Swapping side chains on a helical minibinder against an IspF enzyme

The target is 2-C-methyl-D-erythritol 2,4-cyclodiphosphate synthase (IspF) from a bacterium of the PVC group, an enzyme of the non-mevalonate route to isoprenoids. The binder is a small helical protein of 91 residues. Which way each swap moves binding is a computed prediction, as are the structures themselves, and no experiment has checked either.

Target sequence: MRIGYGYDSHVFDAAKPLVLGGVLIPDAPGLKAHSDGDVLLHALIDALFGAIAHGDIGSHFPDADPRWAGADSTVLLAAAVAEVRSAGHEVENLDCTVICEKPRLRPHVDAIRARLSQLLSIPVGCVSVKGKTNEKMDDVGAGRGIVAHAVVLLR
Starting binder: QRHLTRRERARELRERIERDLDREVRELAGLSDERRAELVARYVEEHYDEEEMDAAIAVAVQRSRGGGEDADLFFRLFQAVAAALERRRAQ

Co-folded model of the target and the binder:
Amino acid sequence: MRIGYGYDSHVFDAAKPLVLGGVLIPDAPGLKAHSDGDVLLHALIDALFGAIAHGDIGSHFPDADPRWAGADSTVLLAAAVAEVRSAGHEVENLDCTVICEKPRLRPHVDAIRARLSQLLSIPVGCVSVKGKTNEKMDDVGAGRGIVAHAVVLLR
Amino acid sequence: QRHLTRRERARELRERIERDLDREVRELAGLSDERRAELVARYVEEHYDEEEMDAAIAVAVQRSRGGGEDADLFFRLFQAVAAALERRRAQ
């Protein structure tokens, strides 16, 4: 068994839609990124590469490569999952935390869990997603962006 | 007699898939990278299970990063196979 941990953060970009865990979140500003800005999927991808000791999302999908400009993060996730399976592992379960003052995550948690379950081909009971504020501390607490943490267990 | 580890089995699968994809790509010499990727992705969707599709994605991503003449073809193939796998998992 192996564990992986991933972390990602992005500032808001009001010109973009917000996507978290492959789910479009209505009536919220998106995130500034080279890709679609899905901070939760980025943390998960980071965790997957970490679990197999193959570096991080940036080493696999560098910002300098224009082919990834505007990329759908679910496509990046598919590559990370394929690499995990190519290394002889399967995803056992996933635990995530999304930290932002707005939007409220609670109305979207079930949809995000369902989407991650589909993308990873694991039961929804193996996917945990939690929303928190930063209690108004630091840049996230000031409403400037979103942070995501992901922990994955591989068998 | 030696027992294959999960890692060794995954490597053998990846190598078999790479050979299969190379053969399919070679059979379509003369077509554009876009058309070749489309046709090979259709072949993959029709003949591969999910484990084999994951191996195909891993091969295609690796080849797209390698800088060879077929890098653009395999980048397109990766995207097409990833989309096909997502559709299968959505069903």
């Amino acid at each position: 068994m192996r564990i992986g941990y991933g972390y990602d953060s992005h500032v808001f970009d009001a010109a973009k839609p917000l996507v978290l865990g492959g789910v479009l979140i209505p009536d919220a500003p998106g995130l500034k990124a080279h890709s679609d800005g899905d901070v939760l999927l980025h943390a998960l991808i980071d965790a997957l590469f970490g679990a197999i000791a193959h570096g991080d999302i940036g080493s696999h999908f560098p910002d300098a490569d224009p082919r990834w400009a505007g990329a759908d993060s679910t496509v990046l996730l598919a590559a990370a999952v394929a690499e995990v399976r190519s290394a002889g592992h399967e995803v056992e379960n996933l635990d995530c935390t999304v930290i932002c003052e707005k939007p409220r995550l609670r109305p979207h948690v079930d949809a995000i869990r369902a989407r991650l379950s589909q993308l990873l081909s694991i039961p929804v009971g193996c996917v945990s997603v939690k929303g928190k504020t930063n209690e108004k501390m630091d840049d996230v607490g000031a409403g400037r962006g979103i942070v995501a943490h992901a922990v994955v267990l591989l068998r | 007699q030696r027992h294959l580890t999960r890692r060794e089995r995954a490597r053998e699968l990846r190598e078999r898939i790479e050979r299969d994809l190379d053969r399919e790509v070679r059979e379509l010499a003369g077509l554009s990278d876009e058309r070749r990727a489309e046709l090979v992705a259709r072949y993959v969707e029709e003949h591969y299970d999910e484990e084999e599709m994951d191996a195909a994605i891993a091969v295609a991503v690796q080849r797209s990063r390698g800088g060879g003449e077929d890098a653009d073809l395999f980048f397109r193939l990766f995207q097409a196979v990833a989309a096909a796998l997502e559709r299968r998992r959505a069903q």

The starting design lays helices 1, 3 and 4 against the target. In the middle, Phe75 and Phe78 of helix 4 cover the target's Trp68, with Phe75 also on Arg67 and Phe78 reaching Val75 and Ala79. Beside them, Ile57 and Ala58 of helix 3 sit on the target's Ala82, Arg65 hydrogen-bonds to His60, and the backbone of Ser64 hydrogen-bonds to Arg67. Charge pairs frame this patch: binder Asp54 with target Arg85, and binder Glu86 with target Arg115. Helix 1 adds Arg6, Ala10 and Arg14 near the target's Arg155 and Ser86, while Arg89 of helix 4 reaches Leu119 and Ser121. Each round below makes two swaps in the template, the best design so far.

1. The first swaps are Arg6 to Lys and Phe75 to Gln. Arg6, on helix 1, hydrogen-bonds through its side chain to the backbone of the target's Arg155; Phe75 lies on Arg67 and Trp68. If this pair is engineered into the binder, the target is predicted to find it a much looser partner, so the template stays. Lys6 now rests on Gly88 instead, and Gln75 hydrogen-bonds to the backbone of Arg67 but leaves Trp68. A polar, non-aromatic side chain is probably a poor match for that tryptophan.

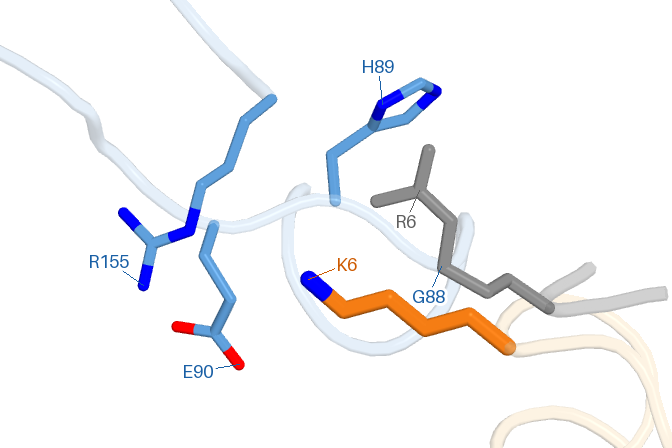
Arg6 to Lys near target residues Gly88, His89, Glu90 and Arg155, with the old side chain in gray, the new one in orange and the target in blue. Throughout, dashed lines are the polar contacts of just the one model drawn; some don't hold up in repeat predictions, and the text doesn't count them.

2. Next come Arg7 to Asp and Phe75 to Tyr. Arg7, on helix 1, sits close to the target's Arg2, like charge facing like; Phe75 covers Arg67 and Trp68. Flag on this pair: a large affinity loss is predicted, and the template is kept. The model gives no dependable placement for this variant, so its contacts can't explain the result. On paper, Asp7 should suit Arg2 better, which makes the drop hard to assign.

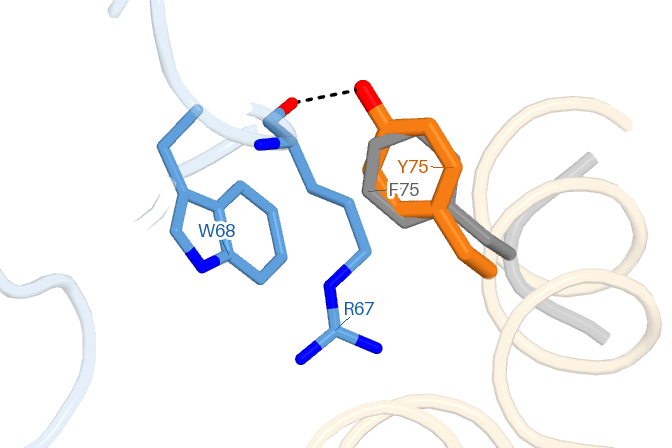
Phe75 to Tyr beside the target's Arg67 and Trp68.

3. This round pairs Arg6 to Lys with Phe75 to Tyr. The old residues are the Arg6 that holds the Arg155 backbone and the Phe75 that covers Arg67 and Trp68. Entry note: this variant is predicted to bind the target less tightly than the template, which carries on unchanged. Tyr75 keeps both of its neighbors and adds a hydrogen bond to the backbone of Arg67, while Lys6 only grazes Gly88 and Arg155. The lost Arg6 hydrogen bond may contribute, but the pairing leaves the cause open.

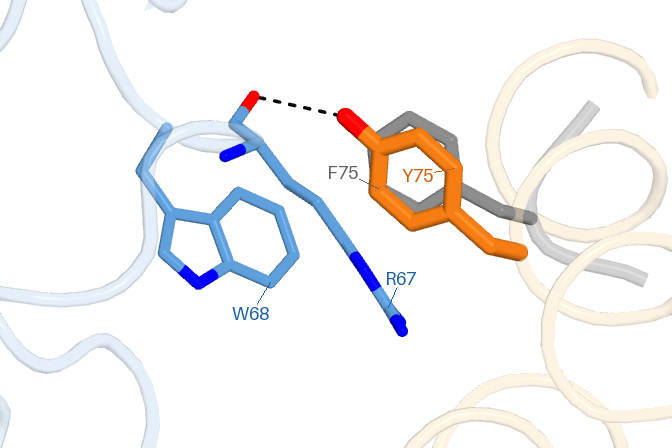
Phe75 to Tyr, with target residues Arg67 and Trp68 drawn.

4. Here the swaps are Phe75 to Ile and Ala90 to Ser. Phe75 has its usual place on Arg67 and Trp68; Ala90, late in helix 4, just brushes the target's Gln118. So here's the deal with this variant: it is predicted to bind the target worse, and the template holds. Ile75 still touches both residues, Ser90 still only brushes Gln118, and Arg6 drifts close to the like-charged Arg155. Losing the aromatic ring at 75 is a plausible reason, though not an isolated one.

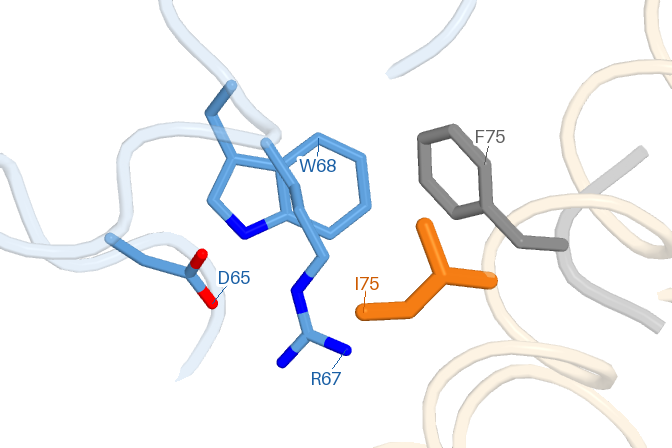
Phe75 to Ile near target residues Asp65, Arg67 and Trp68.

5. Now Ser64 to Ala and Phe78 to Met. Ser64, on helix 3, gives a backbone hydrogen bond to Arg67; Phe78 sits on Trp68, Val75 and Ala79. This pair vs. the template: predicted equivalent, so neither swap is carried forward. Ala64 keeps the hydrogen bond, as expected when the backbone makes it, and also meets Trp68. Met78 holds only Trp68, but Ile57 now reaches Ala79 and Arg65 reaches Trp68. These gains may offset what Met78 gives up.

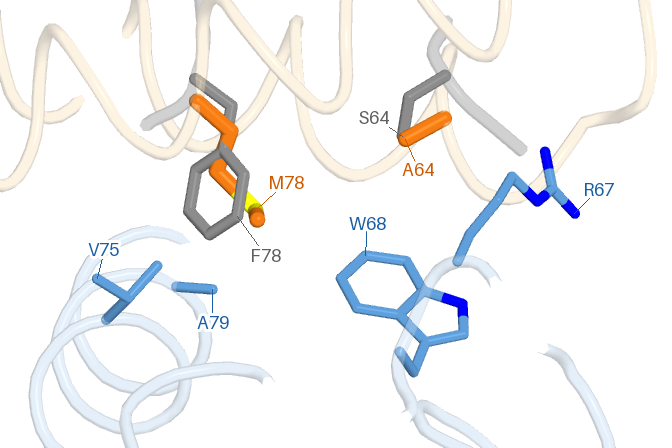
Ser64 to Ala and Phe78 to Met, with the target's Arg67, Trp68, Val75 and Ala79.

6. The swaps are Glu50 to Ala and Arg65 to Pro, both on helix 3. Glu50 makes only slight contact with the target's Ser121, whereas Arg65 hydrogen-bonds to His60 and lies against it. If both are engineered in, the target is predicted to find the binder a much looser partner; the template remains. No reliable pose comes out, so no new contacts can be read. Proline tends to break helices and cannot replace arginine's hydrogen bond, which is a likely part of the trouble.

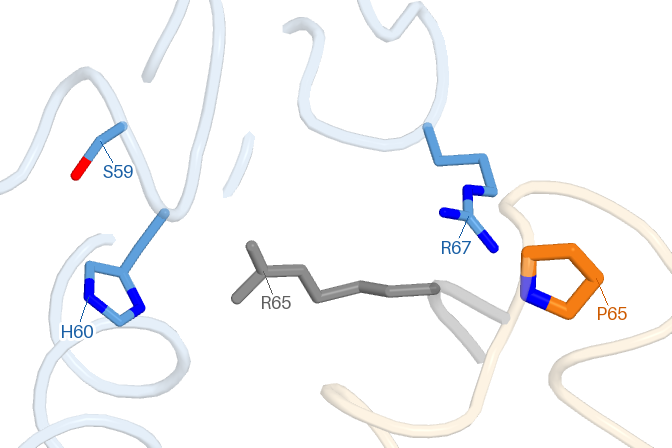
Arg65 to Pro, laid onto the earlier design's pose, near target residues Ser59, His60 and Arg67.

7. This round takes Arg14 to Phe and Glu86 to Arg. Arg14, on helix 1, hydrogen-bonds to the target's Ser86; Glu86, on helix 4, forms a salt bridge with Arg115. Flag on this pair: predicted affinity loss, with the template retained. Phe14 hardly meets Ser86, and Arg86 only skims Thr74 and Val75. The reversed charge at 86 can no longer pair with Arg115, which probably hurts, though Phe14 may share the blame.

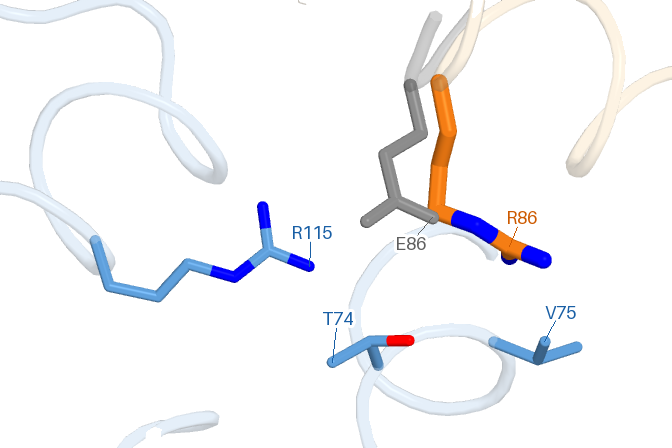
Glu86 to Arg near the target's Thr74, Val75 and Arg115.

8. Helix 3 takes both swaps, Ala58 to Thr and Ser64 to Asn. Ala58 sits directly on the target's Ala82, and Ser64 offers its backbone to Arg67. Entry note: this variant is predicted to bind the target far less tightly than the template, which stays in place. The model doesn't settle on a trustworthy arrangement. Both new side chains are larger than the old ones, so crowding against the target is a reasonable guess.

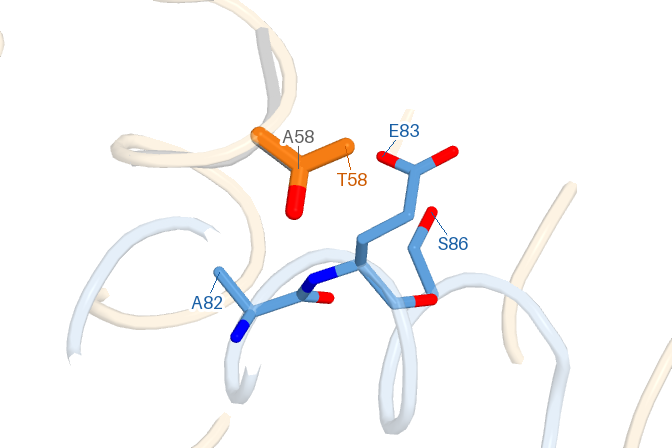
Ala58 to Thr, laid onto the earlier design's pose, with target residues Ala82, Glu83 and Ser86.

9. The pair is Ile57 to Thr and Phe78 to Ala. Ile57 rests on Ala82; Phe78 spans Trp68, Val75 and Ala79. So here's the deal with this variant: it is predicted to bind the target much worse, and the template goes on as before. The variant's pose is too uncertain to read contacts from. Both swaps remove nonpolar bulk from a nonpolar patch, which is the likely problem, but their shares can't be separated.

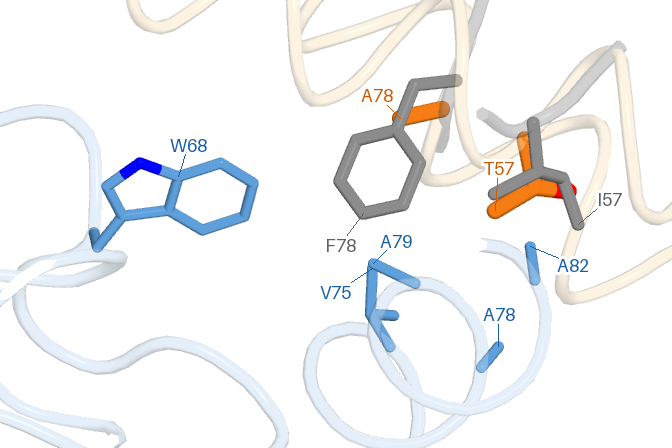
Ile57 to Thr and Phe78 to Ala around the target's Trp68, Val75, Ala78, Ala79 and Ala82.

10. Arg6 to Ile joins Phe75 to Leu. Arg6 holds the backbone of the target's Arg155, and Phe75 covers Arg67 and Trp68. This pair vs. the template: predicted to be much weaker, so both positions revert. The binding pose is unresolved. Isoleucine cannot make arginine's hydrogen bond, and leucine has no ring to lay on Trp68; either loss could matter.

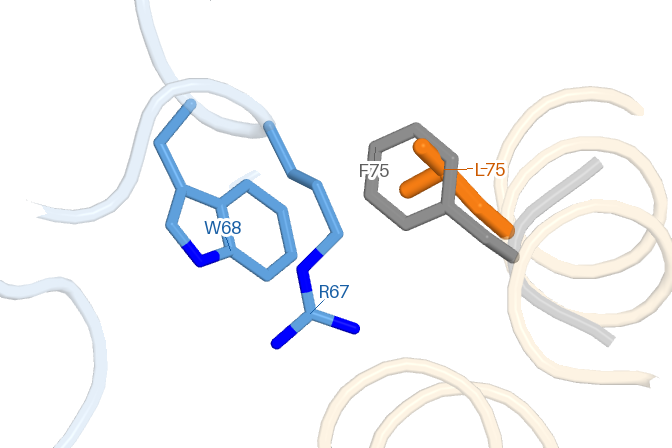
Phe75 to Leu beside target residues Arg67 and Trp68.

11. The swaps are Arg14 to Trp and Arg89 to Glu. Arg14 hydrogen-bonds to Ser86. Arg89, near the end of helix 4, hydrogen-bonds to Ser121 and to the backbone of Leu119, despite lying close to the like-charged Arg85. If the two are engineered in, the target is predicted to find the binder a much looser partner, and the template survives. No clear pose emerges to show why. Both swaps remove a hydrogen-bonding arginine, a possible cause.

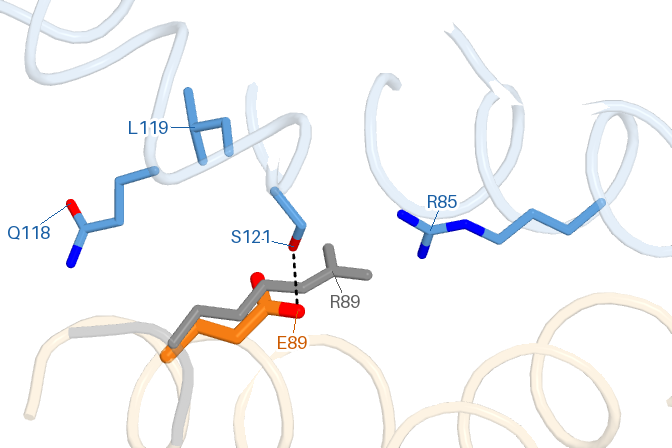
Arg89 to Glu near the target's Arg85, Gln118, Leu119 and Ser121.

12. Two helix 3 swaps follow, Glu50 to Asp and Ser64 to Lys. Glu50 has only a glancing contact with Ser121; Ser64 makes its backbone hydrogen bond to Arg67. Flag on this pair: a large affinity loss is predicted, leaving the template as it was. The new contacts can't be placed with any certainty. Lys64 would put a long, positively charged side chain near Arg67, so repulsion is a fair suspicion.

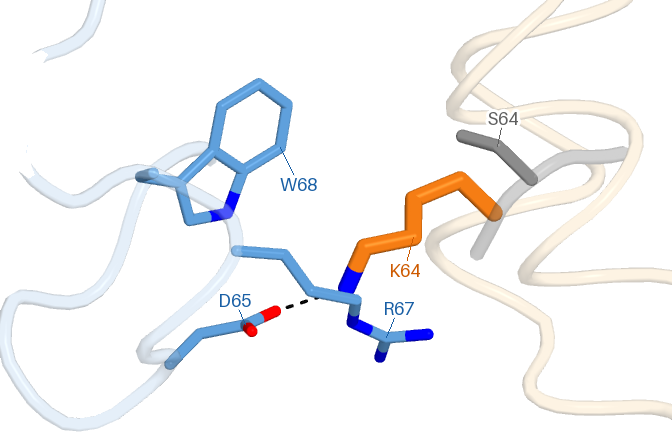
Ser64 to Lys with target residues Asp65, Arg67 and Trp68.

13. Arg14 to Leu comes with Phe75 to Ile. Arg14 hydrogen-bonds to Ser86, and Phe75 lies over Arg67 and Trp68. Entry note: this variant is predicted to bind the target less tightly than the template, which is kept. Leu14 sits against Ser86 without the hydrogen bond, Ile75 keeps Arg67 but not Trp68, and Ile57 gains Ala78. The missing ring at 75 probably costs something, and so may the missing hydrogen bond.

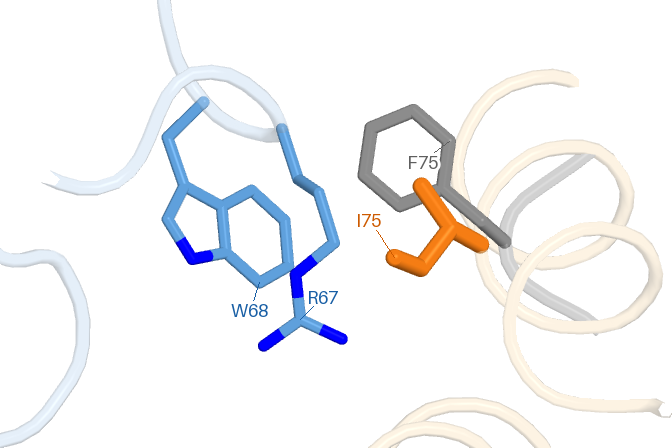
Phe75 to Ile near the target's Arg67 and Trp68.

14. Ala41 to Leu and Ala82 to Val are the next swaps. Ala41, on helix 2, has no lasting contact with the target; Ala82, on helix 4, just meets the target's Ala78. So here's the deal with this variant: it is predicted to bind the target much better, and both swaps enter the template. Val82 now sits firmly on Ala78, Leu41 still doesn't touch the target, and Arg14 gains a salt bridge with Glu83. The larger nonpolar side chain at 82 plausibly fills space, but Leu41 can't be ruled out as a contributor.

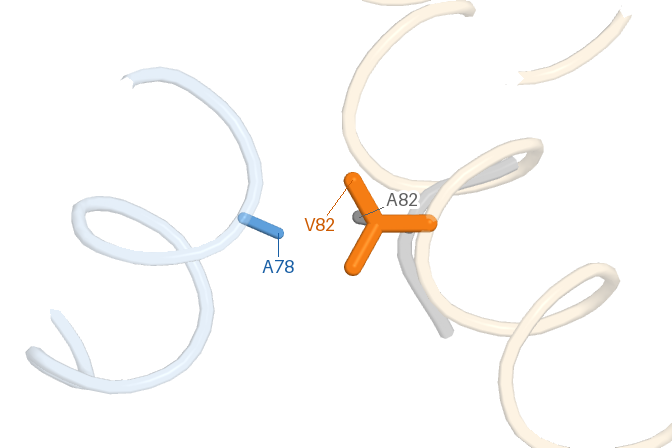
Ala82 to Val beside the target's Ala78.

15. On this new template, the swaps are Arg6 to Leu and Phe78 to Leu. Arg6 now rests on Gly88, and Phe78 covers Trp68, Val75 and Ala79. This pair vs. the template: predicted to be much weaker, so it is dropped. Leu6 scarcely meets Gly88 and Leu78 loses Ala79. Arg14 lets go of Glu83, though Arg65 picks it up and Val61 reaches Ala79. Leucine is smaller than phenylalanine and has no ring, which may explain part of the fall.

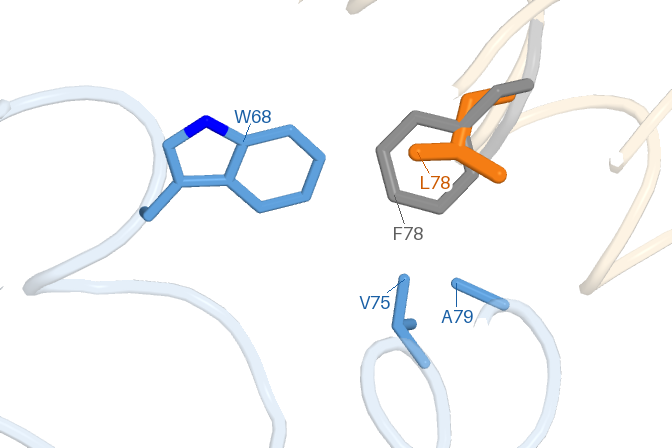
Phe78 to Leu near target residues Trp68, Val75 and Ala79.

16. Arg14 to Asn and Asp54 to Glu go in together. Arg14 has a salt bridge with Glu83 and a hydrogen bond to Ser86; Asp54, on helix 3, has a salt bridge with Arg85. If both are engineered in, the target is predicted to find the binder an unchanged partner, and the template stands. Asn14 hydrogen-bonds to the backbone of Ser86, Glu54 keeps the salt bridge and adds Ala82, and Arg65 takes over Glu83. The same charge at 54 and a polar residue at 14 seem enough to hold the balance.

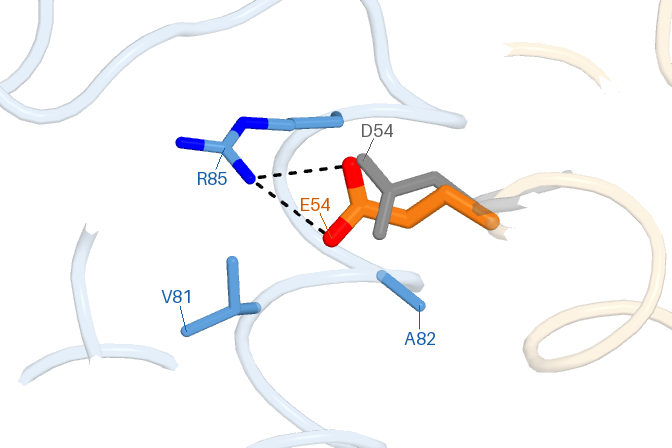
Asp54 to Glu with the target's Val81, Ala82 and Arg85.

17. The swaps are Leu28 to His and Ser64 to Ala. Leu28, on helix 1, has no steady contact with the target; Ser64 makes its backbone hydrogen bond to Arg67. Flag on this pair: predicted affinity gain, and both swaps join the template. Ala64 keeps the hydrogen bond and His28 stays clear of the target. Nearby, Val61 and Arg65 move onto Trp68, and Arg65 hydrogen-bonds to the backbone of Ser59. A small, nonpolar residue at 64 may suit this spot, but the part played by His28 is unknown.

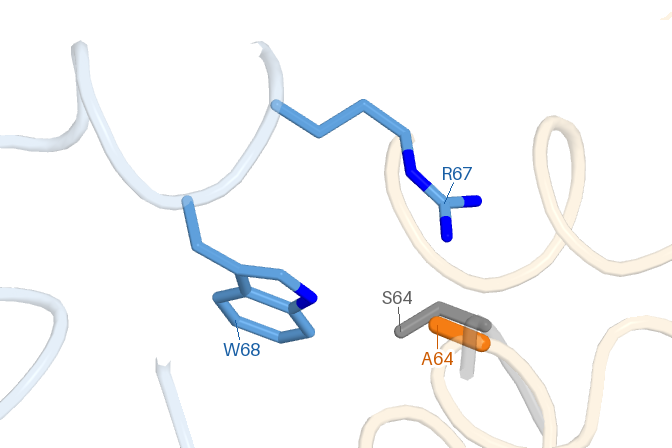
Ser64 to Ala near target residues Arg67 and Trp68.

18. Arg7 to Ile is paired with Phe78 to Tyr. Arg7 lies close to the like-charged Arg2, and Phe78 covers Trp68, Val75 and Ala79. Entry note: this variant is predicted to bind the target less tightly than the template, so neither swap is kept. Tyr78 holds all three neighbors and adds a hydrogen bond to the backbone of Val75, Ile7 skims Ala87 and Gly88, and Val61 reaches Ala79. These contacts look no poorer than before, so they don't explain the loss.

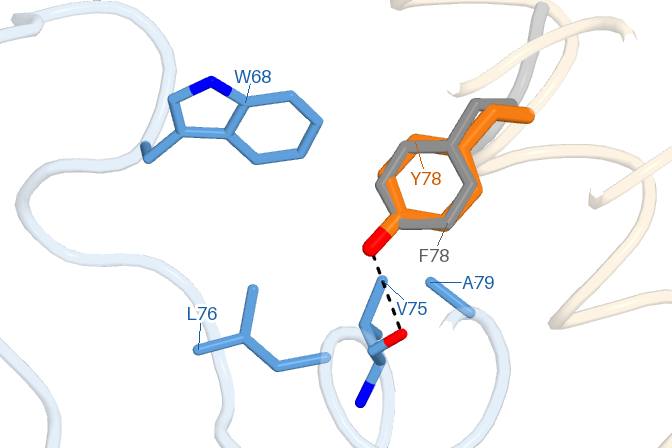
Phe78 to Tyr with the target's Trp68, Val75, Leu76 and Ala79.

The best design overall is the one from round 17: the starting binder with Leu28 to His, Ala41 to Leu, Ser64 to Ala and Ala82 to Val. It is predicted to bind far better than the start.

Final binder: QRHLTRRERARELRERIERDLDREVREHAGLSDERRAELVLRYVEEHYDEEEMDAAIAVAVQRARGGGEDADLFFRLFQAVVAALERRRAQ

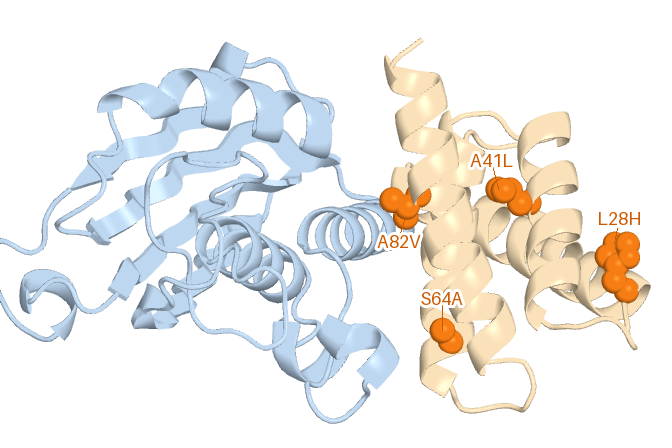
The whole final complex, with the target in pale blue, the binder in pale orange and the side chains that differ from the start as orange spheres.

What does this target want? The predictions favor a nonpolar core around Trp68. At 75, phenylalanine outranks Gln, Tyr, Ile and Leu, though each was tried alongside another swap. At 78 they favor a large nonpolar side chain: Met came out level alongside Ala64, while Ala, Leu and Tyr appeared only in losing pairs. Ile57 and Ala58 are best left alone, since threonine at either came with a large predicted loss. Position 64 favors something small; Ala fared well, Asn and Lys did not. Valine at 82 fits against Ala78.

Around that core, charge should complement the target: an acid at 54 for Arg85, and Glu86 for Arg115. Arg65 serves His60, and proline there is best avoided. At 14, Asn holds level, while Phe, Trp and Leu came only with losses. Replacing Arg6, Arg7 or Arg89 also coincided with losses, but always with a second swap, so the case for keeping them is suggestive rather than settled.